Substitutions in a nanobody designed against rubrerythrin

The target is rubrerythrin, a bacterial protein of the non-heme iron family, and the sequence used may represent one domain of it. The site is a helical surface that mixes charged and uncharged side chains.

Target sequence: MVIKYLNADELFKVAMNIEKQGIDFYQNAIDKSTDKKITEFLKFLVKEEERHYETFKKMDAEMQDIRFRPEGFDEEISQYLRSLVNSGVFENILPRSEWQNITIRDAVNIGIQVEKTSILFYSGILDITEEQSARPALEKIIQEEKHHLVTLSNFWKELK

Starting nanobody (VHH): EVQLQASGGGLVQAGGSLRLSCAASRSIDDLFYMGWYRQAPGKQRELVASIFSSGNTDYPDSVKGRFAISRDNAENTVYLQMNSLKPEDTAVYYCNTEDPSLEEFWGQGTQVTVSS

Structure prediction before any mutation:
Amino acid sequence: MVIKYLNADELFKVAMNIEKQGIDFYQNAIDKSTDKKITEFLKFLVKEEERHYETFKKMDAEMQDIRFRPEGFDEEISQYLRSLVNSGVFENILPRSEWQNITIRDAVNIGIQVEKTSILFYSGILDITEEQSARPALEKIIQEEKHHLVTLSNFWKELK
Amino acid sequence: EVQLQASGGGLVQAGGSLRLSCAASRSIDDLFYMGWYRQAPGKQRELVASIFSSGNTDYPDSVKGRFAISRDNAENTVYLQMNSLKPEDTAVYYCNTEDPSLEEFWGQGTQVTVSS
């Protein structure tokens, strides 16, 4: 059935959920890591993603206040963003019940997919965001996610 | 669904301390986020402390070093210790969390008044 709730009221709530799912996943992976370097990076990731979560929570609160909602914003939510949500990319990274059955190498690879998903979705939000004060924060978050992707990719190549 | 009850506000002299409590109606072990916010008359509600299930905390510069958030999972309660209080800290203080579906829950506010 057609997704019925990607609108202005839910846009940043989806971003918050992406951050929360990533944080939960990375916390689980910390417990499984035997590599100090990877563990310290995962802890750094959690802290950065928590900061991203708070930034999106603030953006969501501003969007919920009709006084700050840009005119025509609901009409500008791109077909791309709706298609991305409807594809299930955010919802099917890995069920929690299976988190105990993966290796640290598999966890790093799933983290790479989490970061790719974040970059795709947040770049789509940036493309439709005209409010000047929100753009620098969103740009910074996207750059941080790209850095995370690079670092995770390097770890994945080093793990066998 | 989560019900939150904030308490511990009151009148205090500048330089004094207060501890706010936010009691939850369910176990807080699996709550991802708990936050304390404040709102002075005519101003926007602002975050003053947050704690994540990771144990990580965050504070704006205006209260960093003076306020401390903590949680007591056995009591299902989150605390805000406020030290070195200033008249600028006068506001209604609210606690906030989200359930696993990201629906937000807010406690009723508790008034903090700091006299000069």
């Amino acid at each position: 059935m057609v997704i019925k709730y990607l609108n202005a009221d839910e846009l940043f709530k989806v971003a918050m959920n992406i951050e929360k799912q990533g944080i939960d996943f990375y916390q689980n992976a910390i417990d499984k890591s035997t590599d100090k370097k990877i563990t310290e990076f995962l802890k750094f990731l959690v802290k950065e993603e928590e900061r991203h979560y708070e930034t999106f929570k603030k953006m969501d609160a501003e969007m919920q206040d009709i006084r700050f909602r840009p005119e025509g914003f609901d009409e500008e939510i791109s077909q791309y963003l709706r298609s991305l949500v409807n594809s299930g990319v955010f919802e099917n990274i890995l069920p929690r019940s299976e988190w105990q059955n993966i290796t640290i190498r598999d966890a790093v690879n799933i983290g790479i997919q989490v970061e790719k998903t974040s970059i795709l979705f947040y770049s789509g939000i940036l493309d439709i965001t005209e409010e000047q004060s929100a753009r620098p924060a969103l740009e910074k978050i996207i750059q941080e996610e790209k850095h995370h992707l690079v670092t995770l990719s390097n770890f994945w190549k080093e793990l066998k | 669904e989560v019900q939150l009850q904030a308490s511990g506000g009151g009148l205090v002299q500048a330089g004094g301390s207060l501890r706010l409590s936010c009691a939850a109606s369910r176990s807080i072990d699996d709550l991802f986020y708990m936050g304390w916010y404040r709102q002075a008359p005519g101003k926007q509600r602002e975050l003053v402390a947050s704690i994540f299930s990771s144990g990580n905390t965050d504070y704006p510069d205006s209260v960093k070093g003076r306020f401390a958030i903590s949680r007591d999972n056995a009591e299902n309660t989150v605390y805000l210790q406020m030290n070195s209080l200033k008249p600028e800290d006068t506001a209604v203080y609210y606690c906030n969390t989200e359930d696993p579906s990201l629906e937000e829950f807010w406690g009723q506010g508790t008034q903090v008044t700091v006299s000069s």

Residues are numbered sequentially along each chain, not by an antibody scheme. All structures and outcomes here are computed predictions, and none is a laboratory measurement.

In the starting model, binder F32 and Y33 in CDR1 rest on target Y53 and its neighbours. CDR2 faces target E50 and E54, while CDR3 spans from target M16, N17 and K20 to K57. Each mutant carries one substitution in the binder and is compared with the running best, initially the starting design.

L102Y, in CDR3, is predicted to be damaging. Leucine lies against target M16, N17 and K20. Tyrosine keeps N17 and K20 and adds a hydrogen bond to target R96, but leaves M16. The new polar contact may be poor compensation for the nonpolar fit between leucine and methionine.

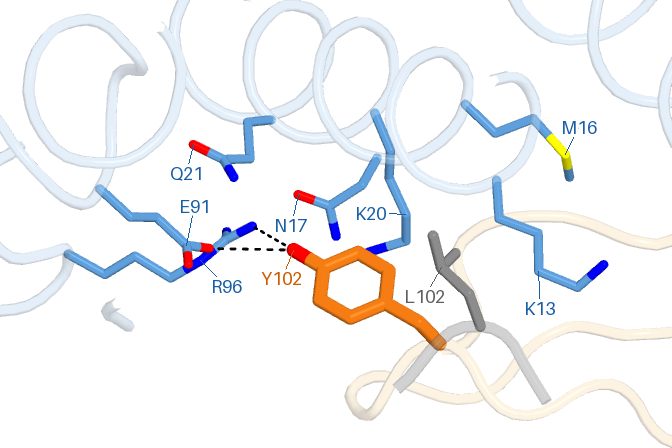
L102Y near target M16, N17, K20 and R96, with the old side chain gray, the new one orange and target residues blue. Each close-up shows one of several predicted models, with close polar atoms joined by dashes; some don't hold up in repeat predictions, and the text doesn't count them.

S50N, in CDR2, is predicted to be severely damaging. Asparagine preserves the serine's hydrogen bond to target E54, but its neighbours shift. Binder F52 loses target Y53, and binder Y33 exchanges its packing on target K57 for a hydrogen bond. The longer amide may disturb the seating of these rings.

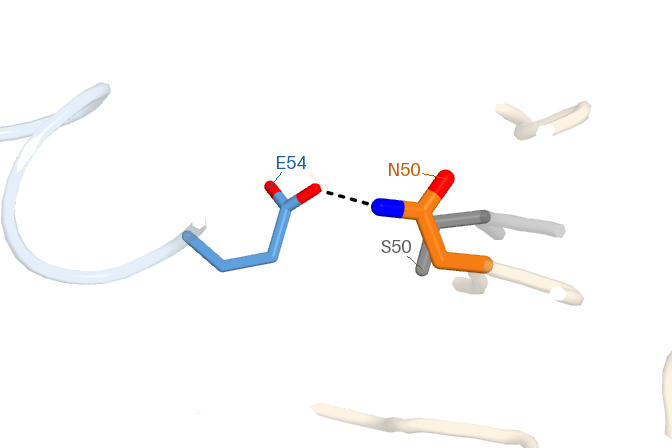
S50N beside target E54.

For F52R, also in CDR2, the predicted damage is severe. Phenylalanine sits against target E50, Y53 and E54, whereas the arginine mutant has no reliable placement on the target. Although the glutamates might seem to invite a cation, the ring's fit against Y53 and their methylene groups probably matters more.

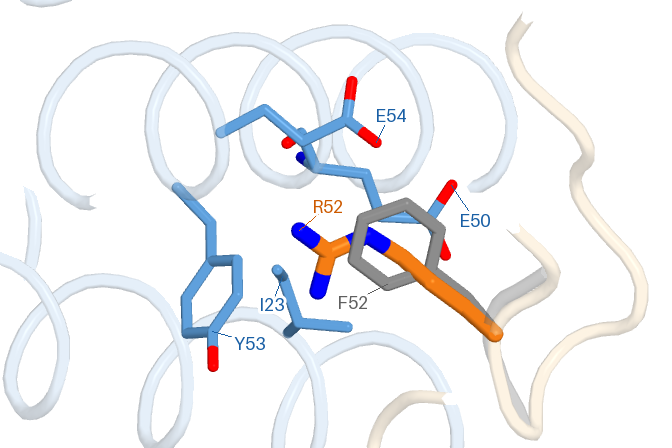
F52R laid onto the earlier design's pose, with target I23, E50, Y53 and E54.

F52D is predicted to be damaging. The nanobody adopts a different pose, in which the aspartate makes no consistent contact with the target. A short carboxylate cannot supply the ring's surface and would probably be repelled by target E50 and E54.

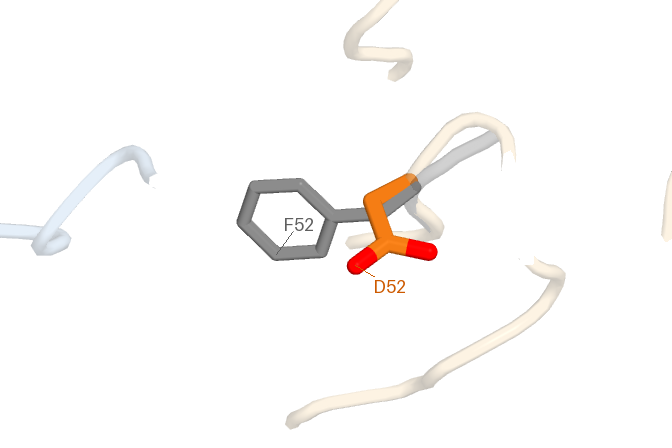
F52D with the old binder laid onto the new pose and no target residue close enough to draw.

Enlarging the ring with F52W is predicted to be damaging. Tryptophan retains target E50, Y53 and E54 and adds a hydrogen bond to E54. Binder Y37 and E98 also gain contacts, but binder Y33 loses its packing on target Y53 and K57. The indole seems to be accommodated at the expense of the neighbouring tyrosine.

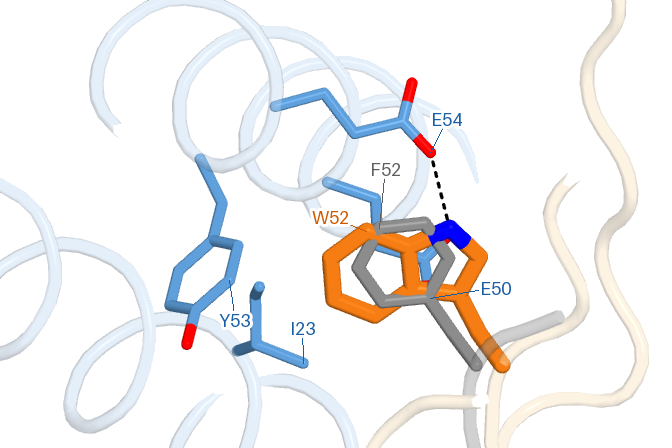
F52W among target I23, E50, Y53 and E54.

E104S, in CDR3, is predicted to be advantageous and becomes the running best. Glutamate forms a salt bridge with target K57 but also lies near the like charge of target D60. Serine gives up both and only grazes K57. Relief of repulsion plausibly outweighs the lost bridge, especially as binder E98 already pairs with that lysine.

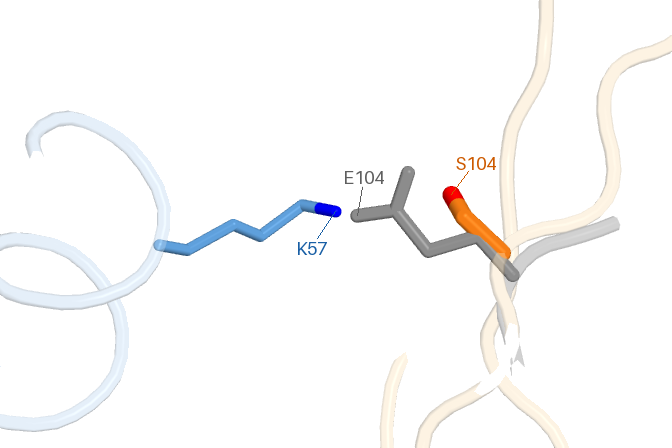
E104S beside target K57.

D58S, in CDR2, is predicted to be tolerated, with no clear change, and is not carried forward. Aspartate sits close to the negative charge of target E54, which serine hardly reaches. This repulsion appears to cost little, perhaps because water screens it.

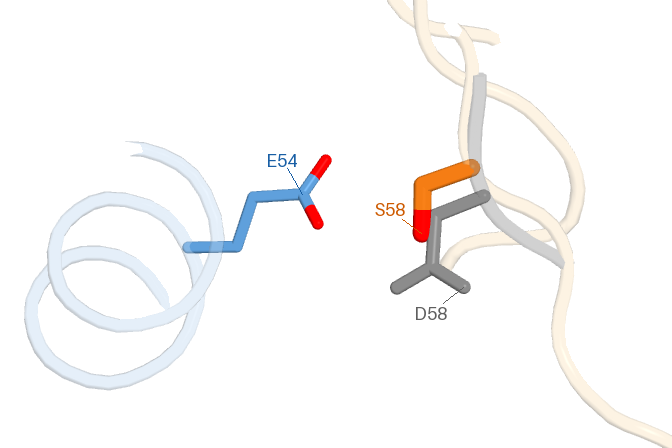
D58S beside target E54.

F52H is predicted to be highly damaging. The phenylalanine's contacts with target E50, Y53 and E54 give way to a model with no dependable pose. Histidine is aromatic but smaller and more polar, which suggests that a flat ring alone is insufficient here.

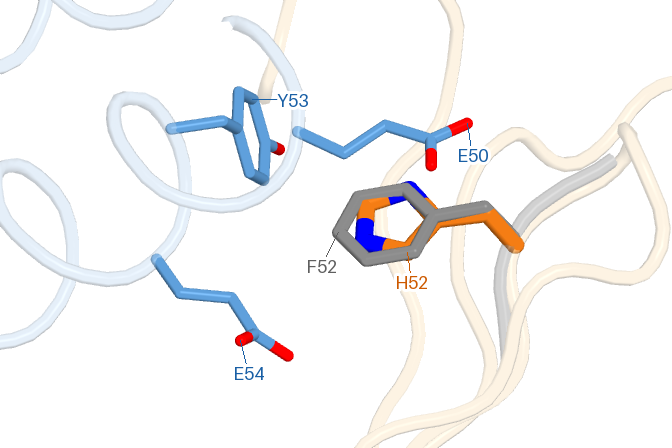
F52H laid onto the earlier design's pose, with target E50, Y53 and E54.

The CDR3 substitution E103G is predicted to be advantageous and joins E104S in the running best. Neither glutamate nor glycine holds a stable contact with the target, so the effect appears indirect. Binder D99 gains packing and a salt bridge with target K20, and binder P100 takes over from L102 against target N17. Glycine's backbone freedom, or the removal of a charge, may let the loop settle differently.

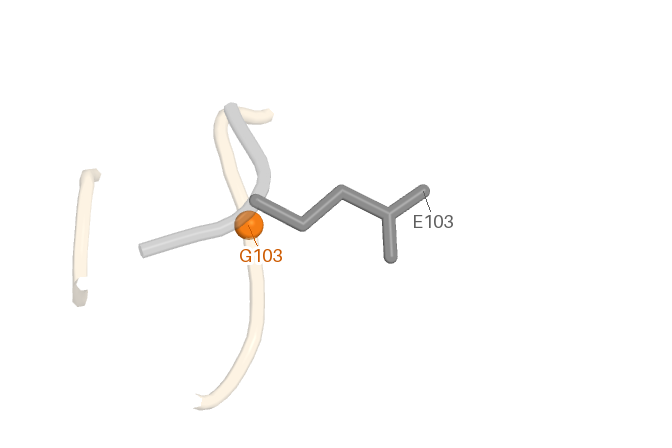
E103G, with no target residue close enough to draw.

Repeated on this background, F52R is again predicted to be severely damaging. The packing on target E50, Y53 and E54 is replaced by an uncertain pose, so the altered CDR3 does not appear to make up for the missing ring.

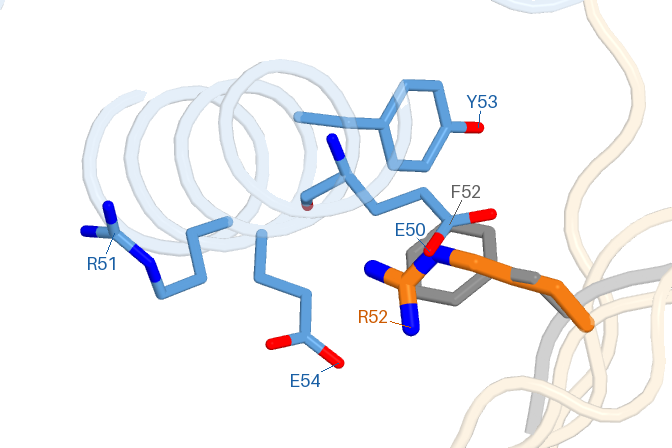
F52R laid onto the earlier design's pose, with target E50, R51, Y53 and E54.

Shortening a CDR3 acid with E98D is predicted to be advantageous, and this mutant becomes the running best. In the preceding model, glutamate lies against target M16, Y53 and K57 and forms a salt bridge with K57. Aspartate keeps the packing and bridge with K57, leaves M16 and forms a hydrogen bond to Y53. The shorter side chain probably positions its carboxylate better between the tyrosine hydroxyl and the lysine.

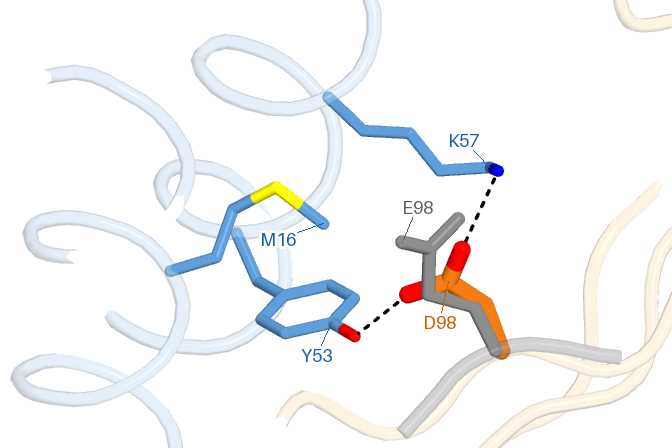
E98D near target M16, Y53 and K57.

Reversing that charge with D98K is predicted to be highly damaging. In place of the aspartate's bonds to target Y53 and K57, there is no trustworthy pose. A lysine would face another lysine, so the result is consistent with a need for negative charge here.

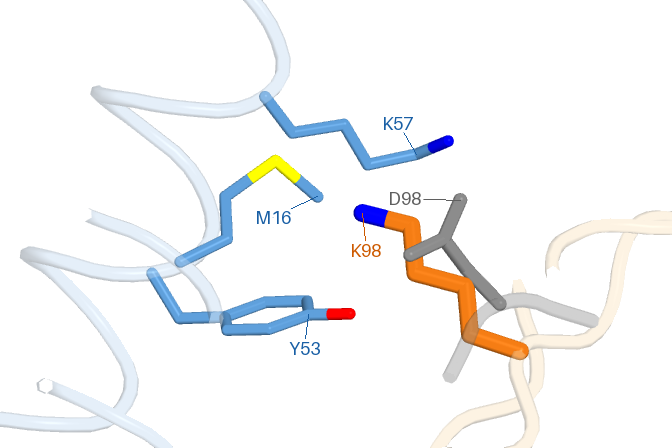
D98K laid onto the earlier design's pose, with target M16, Y53 and K57.

With F52I, the predicted damage is large. The nanobody can no longer be placed with confidence. Isoleucine is hydrophobic, but its branched shape probably cannot cover target E50, Y53 and E54 as the flat phenyl ring does.

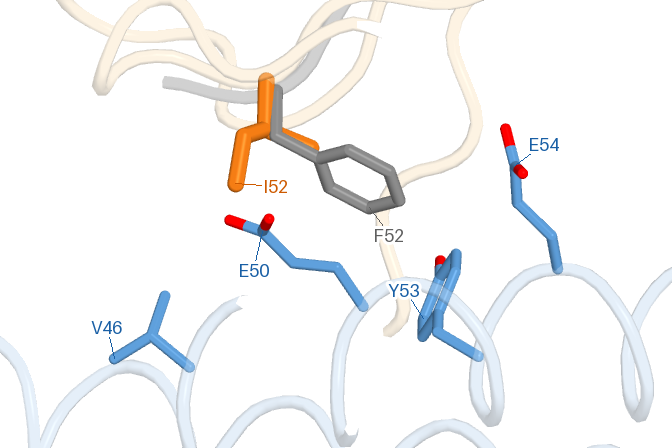
F52I laid onto the earlier design's pose, with target V46, E50, Y53 and E54.

S54T, in CDR2, is predicted to be tolerated and leaves the running best unchanged. Threonine keeps the hydrogen bond to target E50 and, with its extra methyl group, reaches target Q27 and V46. Binder D99 meanwhile loses its salt bridge with target K20, and the gain and loss may cancel.

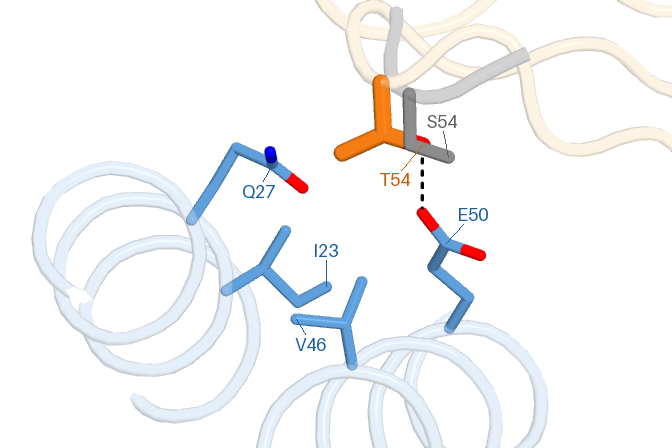
S54T among target I23, Q27, V46 and E50.

In CDR1, Y33D is predicted to be severely damaging. Tyrosine rests on target E54 and K57 in the running best, while the aspartate mutant yields no settled pose. Removing the ring and placing a negative charge near E54 could both contribute, and this mutant does not separate the two.

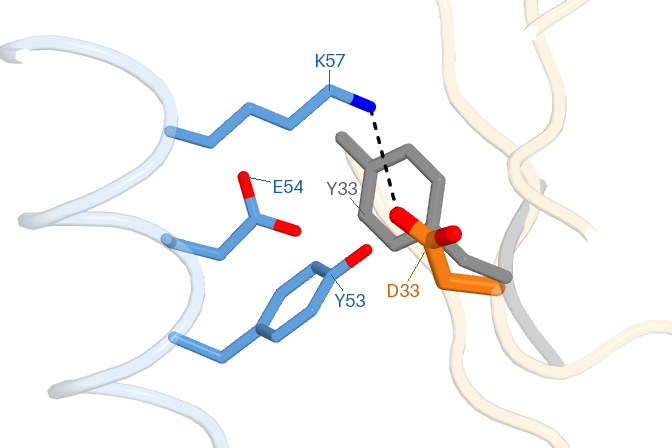
Y33D laid onto the earlier design's pose, with target Y53, E54 and K57.

S50V is predicted to be tolerated, with no net gain, and is not retained. Valine loses the hydrogen bond to target E54 and has no lasting target contact. Binder F52 leaves target Y53 and E54, but binder Y33 gains packing on Y53 and a hydrogen bond to E54, and binder L47 also reaches E54. Taken with S50N, this suggests that a compact side chain at 50 matters more than its hydrogen bond.

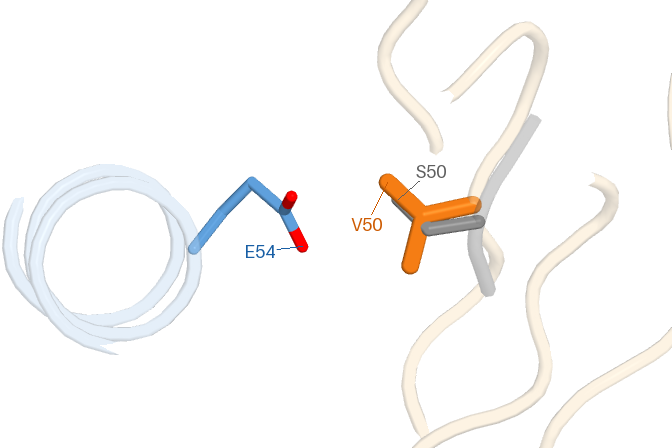
S50V beside target E54.

P100E, in CDR3, is predicted to be tolerated but makes no clear difference, so proline stays. Proline lies against target N17, K20 and Y53. Glutamate instead forms a salt bridge with K20 while approaching the like charge of target D24. Binder D99 loses K20 and binder D98 loses its packing on target K57, as binder L102 and Y33 gain packing. The new bridge seems only to replace an existing one.

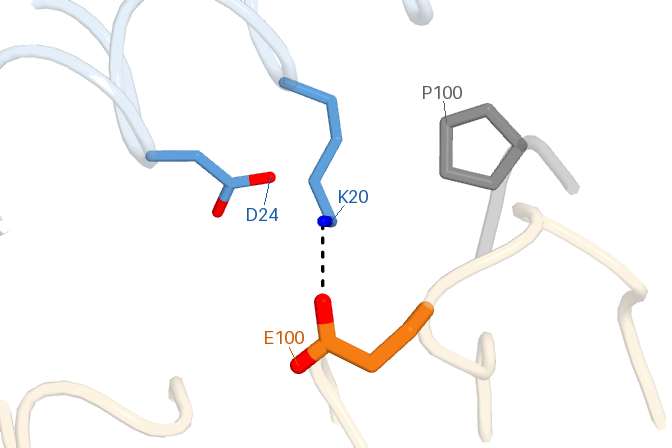
P100E with the old binder laid onto the new pose, showing target K20 and D24.

The best design overall combines E98D, E103G and E104S, all in CDR3. It is predicted to be far better than the start, and its interface is modelled with confidence.

Final sequence: EVQLQASGGGLVQAGGSLRLSCAASRSIDDLFYMGWYRQAPGKQRELVASIFSSGNTDYPDSVKGRFAISRDNAENTVYLQMNSLKPEDTAVYYCNTDDPSLGSFWGQGTQVTVSS

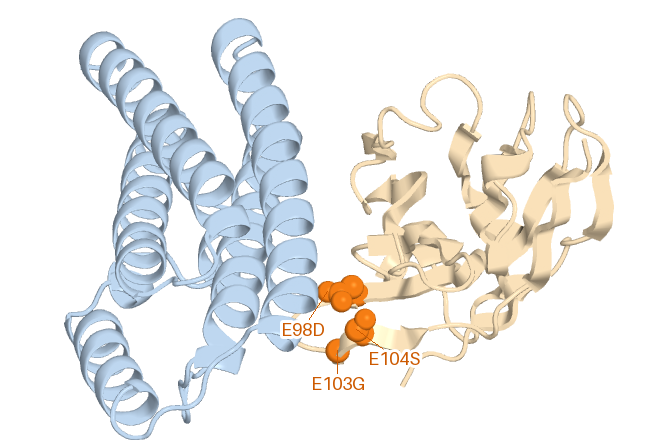
The final complex, with the target pale blue, the binder pale orange and side chains that differ from the start as orange spheres.

Against this target, the predictions favor aromatic packing around Y53, flanked by acids that meet the lysines. Binder position 52 prefers phenylalanine over every charged, smaller, branched or larger replacement tried, and position 33 prefers tyrosine to aspartate. Binder F32 covers target K20, I23 and Y53, although it is never varied. At binder position 98, a short acid best serves target Y53 and K57, while binder D99 and P100 engage target K20.

The predictions also favor a compact residue at binder position 50, allow serine or threonine at 54 opposite target E50, and prefer glycine at 103 and serine at 104 to glutamates. They argue against an acid at 104 near target D60, a positive charge at 98, asparagine at 50 and tyrosine at 102. An added hydrogen bond or salt bridge brings no predicted benefit in these mutants when it displaces existing packing.